Improving an antibody Fv against an HTH domain-containing protein, one step at a time

The target is an HTH domain-containing protein from Methanomicrobia, possibly one domain of a longer chain.

Target sequence: MDILKKIFGKNSIHLKVILLFYNNNGYFNNITGLANTLNVSHVTVRKVITDLVDAGILREIDIGKSTVIKANENSPYAKALFDFISTVKSIKESKSIEEIIEKRSKETYRRMGYKV

Starting antibody Fv, VH and VL: VH: EVKLHQSGAELVNPGASVKISCKAPGYTFIAESIEWVKQRPGHGLEWIGEIIPEYGVTNYNEKFKDKATFTADTSSNTAYMQLSSLTSDDSAVYYCAKSVNGYWGQGTTVTVSS VL: DIELTQSPSSMYASLGERVTITCKASQDINLFLNWFQQKPGKSPKTLIYHATILEDGVPSRFSGSGSGQDYSLIISSLEFEDMGIYYCLQYYRSPFTFGGGTKLELK

Predicted structure:
Amino acid sequence: MDILKKIFGKNSIHLKVILLFYNNNGYFNNITGLANTLNVSHVTVRKVITDLVDAGILREIDIGKSTVIKANENSPYAKALFDFISTVKSIKESKSIEEIIEKRSKETYRRMGYKV
Amino acid sequence: EVKLHQSGAELVNPGASVKISCKAPGYTFIAESIEWVKQRPGHGLEWIGEIIPEYGVTNYNEKFKDKATFTADTSSNTAYMQLSSLTSDDSAVYYCAKSVNGYWGQGTTVTVSS
Amino acid sequence: DIELTQSPSSMYASLGERVTITCKASQDINLFLNWFQQKPGKSPKTLIYHATILEDGVPSRFSGSGSGQDYSLIISSLEFEDMGIYYCLQYYRSPFTFGGGTKLELK
Repeated sequence: MDILKKIFGKNSIHLKVILLFYNNNGYFNNITGLANTLNVSHVTVRKVITDLVDAGILREIDIGKSTVIKANENSPYAKALFDFISTVKSIKESKSIEEIIEKRSKETYRRMGYKV
Repeated sequence: EVKLHQSGAELVNPGASVKISCKAPGYTFIAESIEWVKQRPGHGLEWIGEIIPEYGVTNYNEKFKDKATFTADTSSNTAYMQLSSLTSDDSAVYYCAKSVNGYWGQGTTVTVSS
Repeated sequence: DIELTQSPSSMYASLGERVTITCKASQDINLFLNWFQQKPGKSPKTLIYHATILEDGVPSRFSGSGSGQDYSLIISSLEFEDMGIYYCLQYYRSPFTFGGGTKLELK
């Protein structure tokens, strides 16, 4: 979205990570998966993830052999940020917030192979 | 008012297992967790762990990883906690909560008798 | 693990009194702390989330403050229905941990 790029900068990896999690309904991912998806180095992704985890936007879950990363549903900052993104999309697409959220959830399920 | 509903009280023998259910409302802005908490009389609250039902991801407090197993059925909006190899130390009230900011269930009393 | 040290463990207070309960974390938890009230035979009830945000339906005499490692729950003027046990919870890092609780009784 062009407005977000103008607000946060065109090349913000932090913004790209935030939008990735938004578009995947708080999708769980590991560092390797994020690096591949964003086409950036593991070192770059780890720095960004560390910043976002420290800010409480994301949280890490250790599942033994790997670390899963998800949007932090316990964070009012994460909620406010995601609500802001949903509001921007609502204005641009002339859809209600509920419609925007539902659409994102269905797209996330399709990408993960679930039936909708 | 939104409220979580847990299964009823359990009286069980040592060494048995018990499965507690927690029915939670389905809607979330982000895939929300179901938290599980233990409270023994005269003791405080202990976090057992959490499940994110939408993705089936579990996160256990190390103290409970060999005691508790979380599952969920997203079609019925119900989360489950199974407690295995029960001893008297497992006698407690067990709560579920929808995220740490949400509402709590009414609690499920488990009593392990000899 | 992040430890929460809650003080006092119990206290007596009079109606109308200002009550302060503290929760000290073993490391910086960046405001990721909730306060709960539990009355006998009842489930915990959230009063304050994210250190300072009052939950809907909670009386305005309750407030939360703090930052870093040091947090407080304040009842500006104690009422009879405020008796019970108060707990803090940190959720900045796993495992999530509770304070030991503060039993508040009428003097």

Every structure and every binding effect described here is computed from models, not measured. Residues are numbered sequentially along each chain.

Step 1 introduces two mutations in VH, E to Q at position 54 and S to A at position 99. In this variant, recognition of the target is predicted to be much poorer than in the current lead, here the starting design, which therefore stays. E54, in CDR-H2, hydrogen-bonds to target Y109 and packs against it, while S99, in CDR-H3, only grazes target N74. The variant yields no pose reliable enough to show new contacts. Glutamine keeps the size of glutamate but loses its charge, which may matter here, although the two mutations cannot be separated.

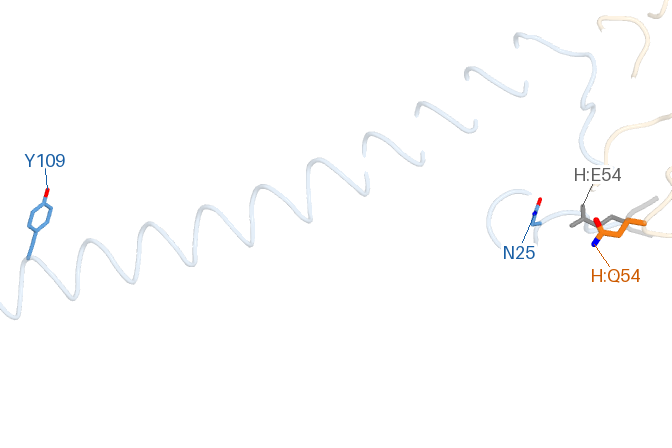
VH E54Q, with the old side chain in gray, the new one in orange and target residues N25 and Y109 in blue. Only one of the repeated predictions is pictured each time, with dashes for its possible hydrogen bonds; the discussion ignores those that don't recur across predictions.

Step 2 again makes E to Q at position 54 of VH, now with Y to S at position 91 of VL. With both introduced, the predicted affinity of the binder for the target falls sharply, and the current lead is kept. VL Y91, in CDR-L3, packs on target N74. Its replacement is far smaller, so some of that packing has probably gone, but the model does not place the variant with confidence and the loss cannot be assigned to either mutation.

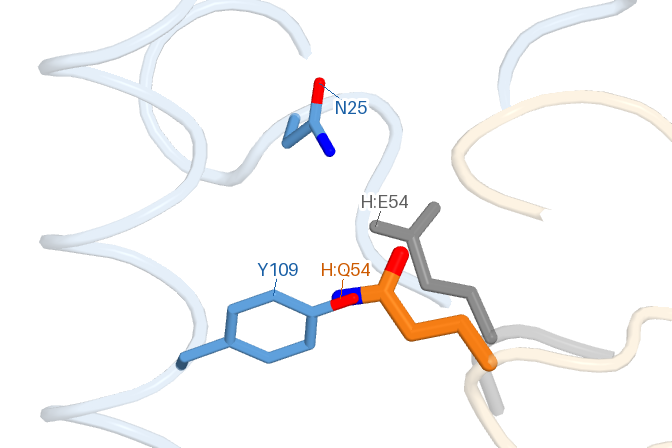
VH E54Q, laid onto the earlier design's pose, with target residues N25 and Y109.

Step 3 combines E to Q at position 54 of VH with I to L at position 53 of VL. The complex between the target and this variant is predicted to bind less tightly than the current lead, which is retained. VL I53, in CDR-L2, packs on target P76. Leucine is just as greasy and equally large, differing only in where it branches, so the lost charge at VH position 54 is perhaps the likelier cause. With no dependable pose, that remains a guess.

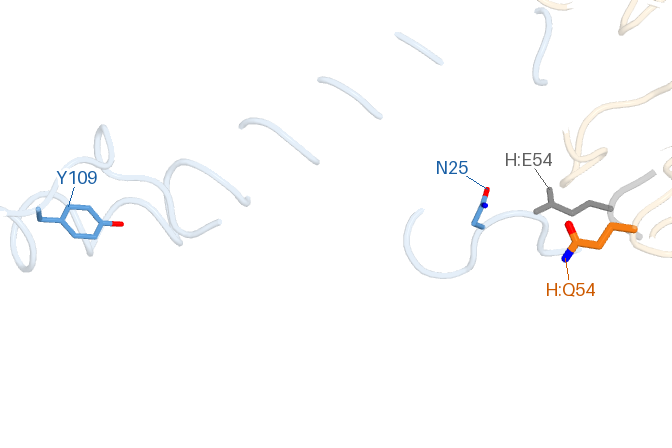
VH E54Q, with target residues N25 and Y109.

Step 4 makes a single mutation, R to H at position 93 of VL. It is predicted to weaken binding greatly, so the current lead does not change. R93, in CDR-L3, forms a salt bridge with target D54. Histidine is shorter and mostly uncharged at neutral pH, so it is a poor substitute as a partner for an aspartate. The variant has no trustworthy modelled pose, but because the mutation stands alone, the predicted loss belongs to it.

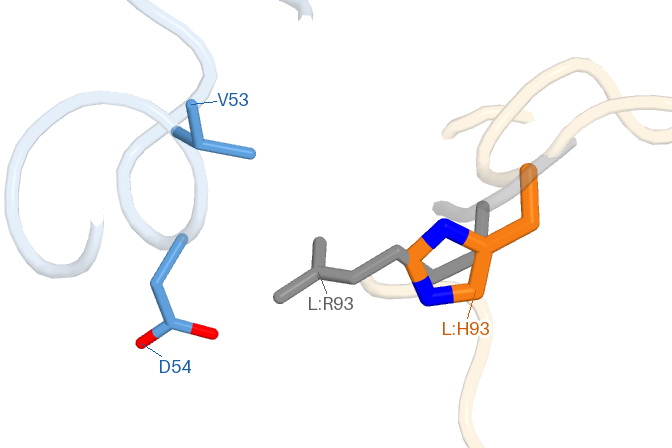
VL R93H, with target residues V53 and D54.

Step 5 changes two CDR-H2 residues of VH, Y to K at position 55 and N to L at position 59. In this variant, recognition of the target is expected to be much poorer, and the current lead stands. Y55 hydrogen-bonds through its side chain to the backbone of target N25 and packs on target M112; N59 packs on target I61. Lysine swaps an aromatic ring for a flexible charged chain, which probably suits M112 less well. Leucine beside I61 looks reasonable on paper, but no reliable pose shows how either residue sits.

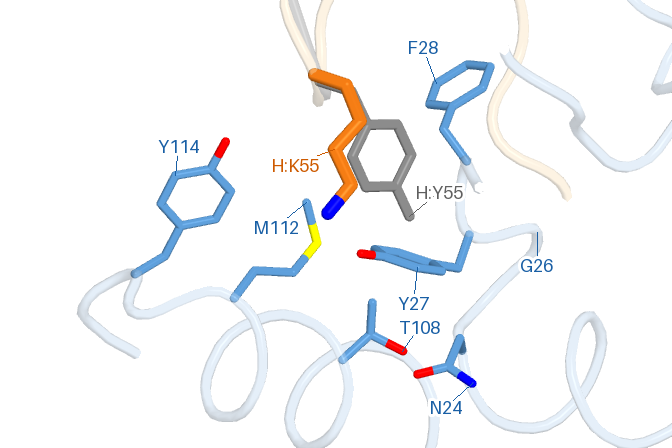
VH Y55K, laid onto the earlier design's pose, with target residues N24, G26, Y27, F28, T108, M112 and Y114.

Step 6 places tyrosine at two VH positions, S to Y at position 33 and N to Y at position 101. With these introduced, the affinity of the binder for the target is predicted to fall by a large margin, and the current lead remains. S33, in CDR-H1, hydrogen-bonds to target E73 through both its backbone and its side chain. N101, in CDR-H3, uses its side chain to hydrogen-bond to the backbone of target N74. Tyrosine is much bulkier than either residue and may not fit, though the model settles on no clear pose.

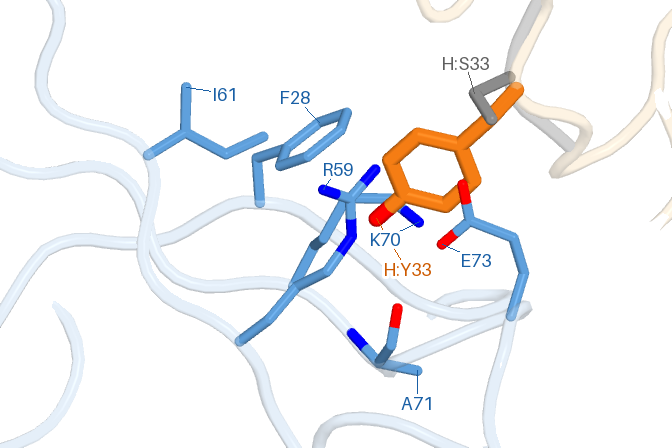
VH S33Y, laid onto the earlier design's pose, with target residues F28, R59, I61, K70, A71 and E73.

Step 7 pairs I to F at position 30 of VH with Y to W at position 92 of VL. The complex between the target and this variant is predicted to bind more tightly than the current lead, and both mutations are carried forward. VH I30, in CDR-H1, packs on target A71, E73 and F82; F30 keeps A71 and F82, gives up E73, and reaches N25 and G26. VL Y92, in CDR-L3, hydrogen-bonds to the backbone of target D54, whereas W92 packs on D54 instead. Elsewhere, VH E54 gains a hydrogen bond to target N25, VH E35 and E50 no longer sit close to the like-charged E73, and VL N30 loses its hydrogen bond to D54. The larger aromatic surfaces probably help, but the two contributions are not separated.

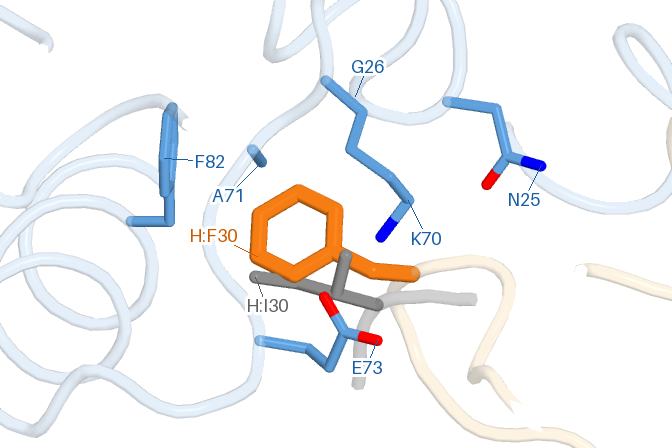
VH I30F, with target residues N25, G26, K70, A71, E73 and F82.

Step 8 makes S to N at position 33 of VH and R to D at position 93 of VL. Together they are predicted to weaken binding greatly, so the current lead from step 7 is kept. S33 still hydrogen-bonds to target E73, and R93 still forms its salt bridge with target D54. Aspartate would set a negative charge near another negative charge, a likely source of repulsion. Asparagine is polar but larger than serine, and its share of the loss is unknown, since no firm pose emerges.

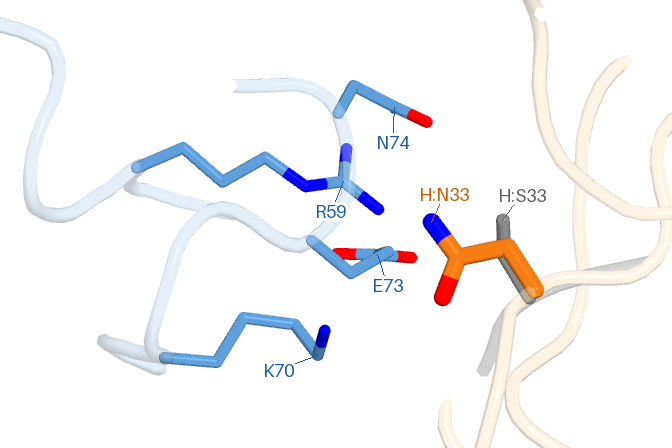
VH S33N, laid onto the earlier design's pose, with target residues R59, K70, E73 and N74.

Step 9 makes Y to R at position 27 and E to L at position 54, both in VH. In this variant, recognition of the target is predicted to be much poorer, and the current lead is unchanged. Y27, in CDR-H1, has no steady target contact; R27 gains a backbone hydrogen bond to target Y109. E54 hydrogen-bonds to target N25 and Y109, while L54 packs on M112 and Y114. VH Y55 and V57 gain packing on F28, and Y55 on G26 too, but VH F29 loses F82, I101 and R104. Leucine's side chain cannot form hydrogen bonds, which may explain part of the deficit.

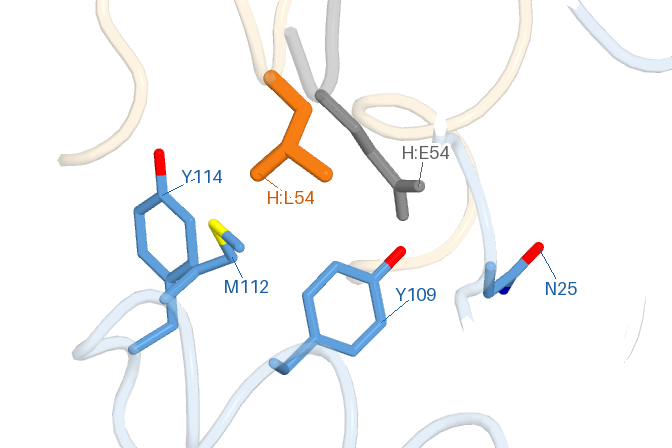
VH E54L, with target residues N25, Y109, M112 and Y114.

Step 10 makes S to P at position 33 of VH and L to I at position 31 of VL. With both introduced, the affinity of the binder for the target is predicted to fall sharply, and the current lead holds its place. S33 offers target E73 a backbone and a side-chain hydrogen bond. Proline has no side-chain hydroxyl and no backbone N–H, so it probably cannot replace them. VL L31, in CDR-L1, makes only slight contact with target Y77, and isoleucine is a mild change. The model again gives no dependable pose.

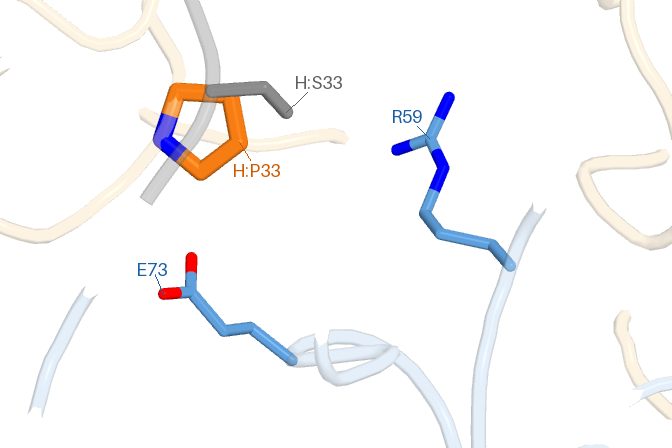
VH S33P, with target residues R59 and E73.

Step 11 changes two VL residues, E to K at position 55 and Y to N at position 91. The complex between the target and this variant is predicted to bind more tightly than the current lead, and both mutations are carried forward. Position 55, in CDR-L2, has no steady target contact before or after. N91 packs on target N74, as Y91 does. Nearby, VL F32 now packs on N74 as well, and VH S33 gains a hydrogen bond to target R59, while VH V100 and N101 lose their contacts with N74. The smaller asparagine may make room for F32, but the charge change at position 55 could also contribute.

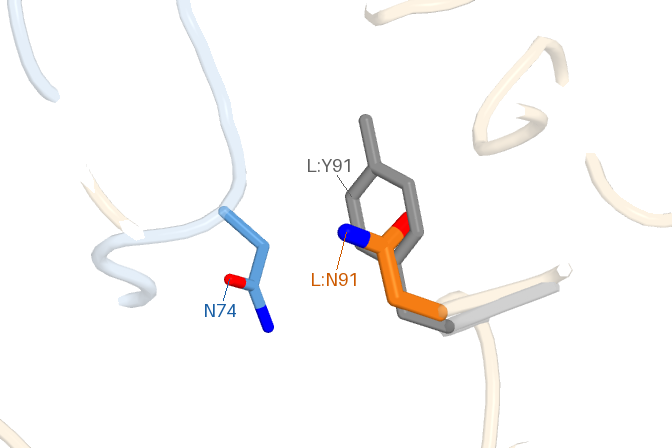
VL Y91N, with target residue N74.

Step 12 makes one mutation, L to N at position 31 of VL. It is predicted to improve binding, and it joins the current lead. L31 touches target Y77 only lightly, and N31 has no steady target contact. The one gain is distant, a backbone hydrogen bond from VH A31 to target N25. The contacts do not really explain the improvement; a polar residue may simply be more at ease than a greasy one where little of the target covers it.

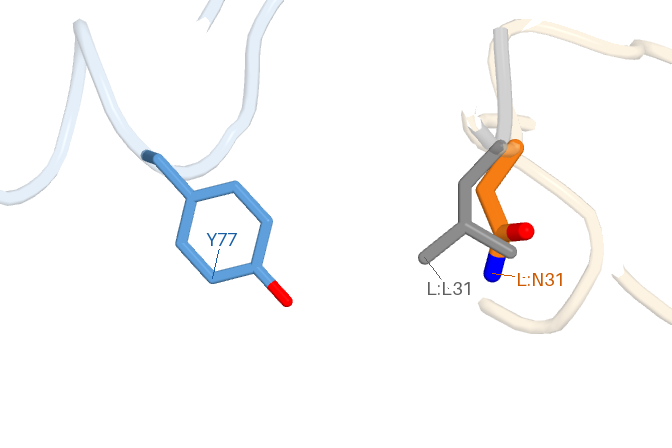
VL L31N, with target residue Y77.

Step 13 makes Y to H at position 55 of VH and N to F at position 91 of VL. In this variant, recognition of the target is predicted to be much poorer, and the current lead stays. Y55 hydrogen-bonds to target N25 and packs on Y27 and M112. H55 keeps M112 but turns to G26 and F28, hydrogen-bonding to the backbone of G26. F91 still packs on N74. The whole pose shifts: VH V57 gains F28 and I61 and V100 gains N74, while F29 loses R104 and F30 loses Y22 and N25. Histidine's smaller, more polar ring may hold this site less well, but F91 could equally be responsible.

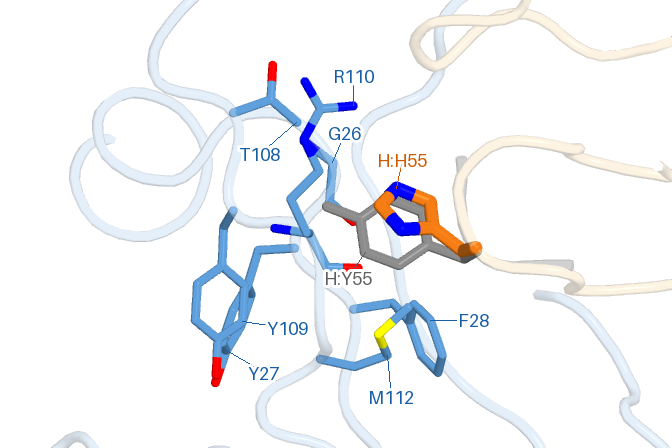
VH Y55H, with target residues G26, Y27, F28, T108, Y109, R110 and M112.

Step 14 makes F to L at position 30 and A to Q at position 31, neighbors in CDR-H1 of VH. With both introduced, the affinity of the binder for the target is predicted to fall by a large margin, and the current lead is kept. F30 packs on target Y22, N25, G26, A71, F82 and R104; L30 has no steady contact. The backbone hydrogen bonds from A31 to N25 and K70 fade to passing contact in Q31. The pose moves, and VH F29 loses R104 and E54 loses its hydrogen bond to N25. Leucine lacks the broad aromatic face of phenylalanine, and glutamine's bulk may add to the disturbance.

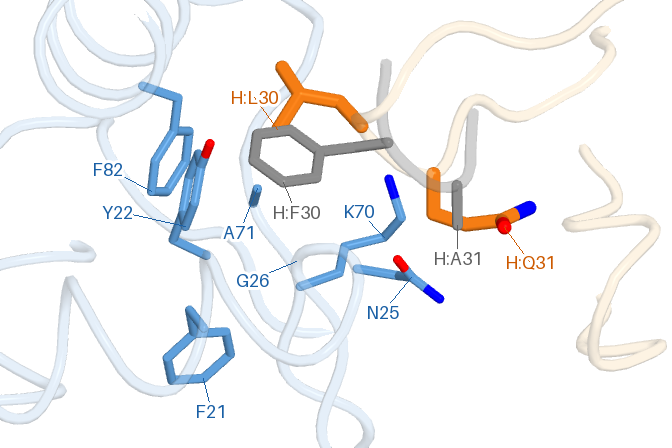
VH F30L and A31Q, with target residues F21, Y22, N25, G26, K70, A71 and F82.

Step 15 makes F to V at position 30 and Y to F at position 55, both in VH. The complex between the target and this variant is predicted to bind less tightly than the current lead, which stands. V30 holds N25, G26 and F82 and touches E73, but loses Y22, A71 and R104. F55 still packs on Y27 but loses M112 and the hydrogen bond to N25. The pose shifts, and VH F29 moves from R104 to E73, A78 and K79. Valine is smaller than phenylalanine, and F55 lacks tyrosine's hydroxyl, so both changes plausibly cost something.

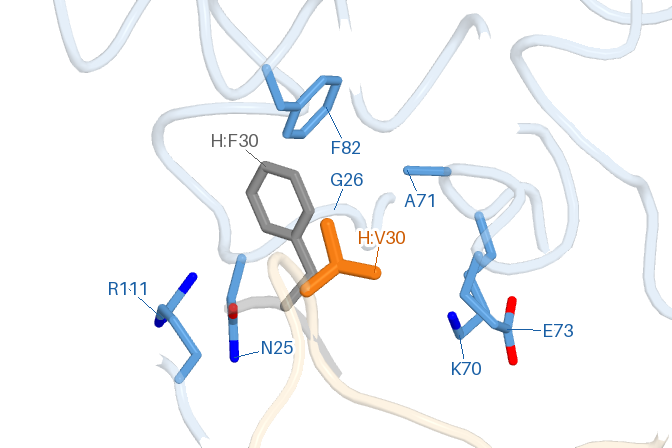
VH F30V, with the old binder laid onto the new pose and target residues N25, G26, K70, A71, E73, F82 and R111.

The best design overall is the lead reached at step 12. It carries I30F in VH and L31N, E55K, Y91N and Y92W in VL, and is predicted to bind far better than the starting design.

Best design, VH and VL: VH: EVKLHQSGAELVNPGASVKISCKAPGYTFFAESIEWVKQRPGHGLEWIGEIIPEYGVTNYNEKFKDKATFTADTSSNTAYMQLSSLTSDDSAVYYCAKSVNGYWGQGTTVTVSS VL: DIELTQSPSSMYASLGERVTITCKASQDINNFLNWFQQKPGKSPKTLIYHATILKDGVPSRFSGSGSGQDYSLIISSLEFEDMGIYYCLQNWRSPFTFGGGTKLELK

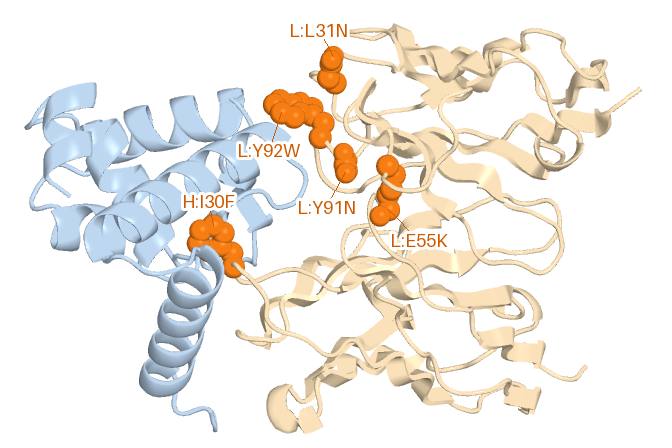
The whole final complex, with the target in pale blue, the binder in pale orange and the side chains that differ from the start as orange spheres.

Taken together, the predictions favor a binder that meets this target mainly through CDR-H1 and CDR-H2, with VL supporting the edge around D54, N74 and P76. At VH position 30 they favor a large aromatic side chain, set among Y22, N25, G26, A71, F82 and R104; the variants with leucine and valine both fare worse, though each carries a second mutation. VH position 33 seems to want a small polar residue beside R59 and E73, since tyrosine, asparagine and proline all accompany large losses, again never alone. At VH position 54 a glutamate near N25 and Y109 is the safest choice, as every variant with glutamine or leucine there does worse. At VH position 55 the tyrosine, with both its ring and its hydroxyl, is worth keeping; lysine, histidine and phenylalanine all appear in weaker variants.

In VL, the clearest single result is at position 93, where replacing arginine with histidine alone is costly. A positive charge suits D54 there, and a negative one is best avoided, even though the final model no longer shows that salt bridge. Tryptophan at position 92 and asparagine at position 91 are both present in improved designs, but each arrives with a partner, so their own value is unproven. Asparagine at position 31 does help by itself, for reasons the contacts leave open. The broad advice is to fill the pocket around F82 with an aromatic ring, keep the hydrogen-bonding and charged residues that face N25, Y109, E73 and D54, and avoid adding bulk at VH position 33 or removing charge at VH position 54.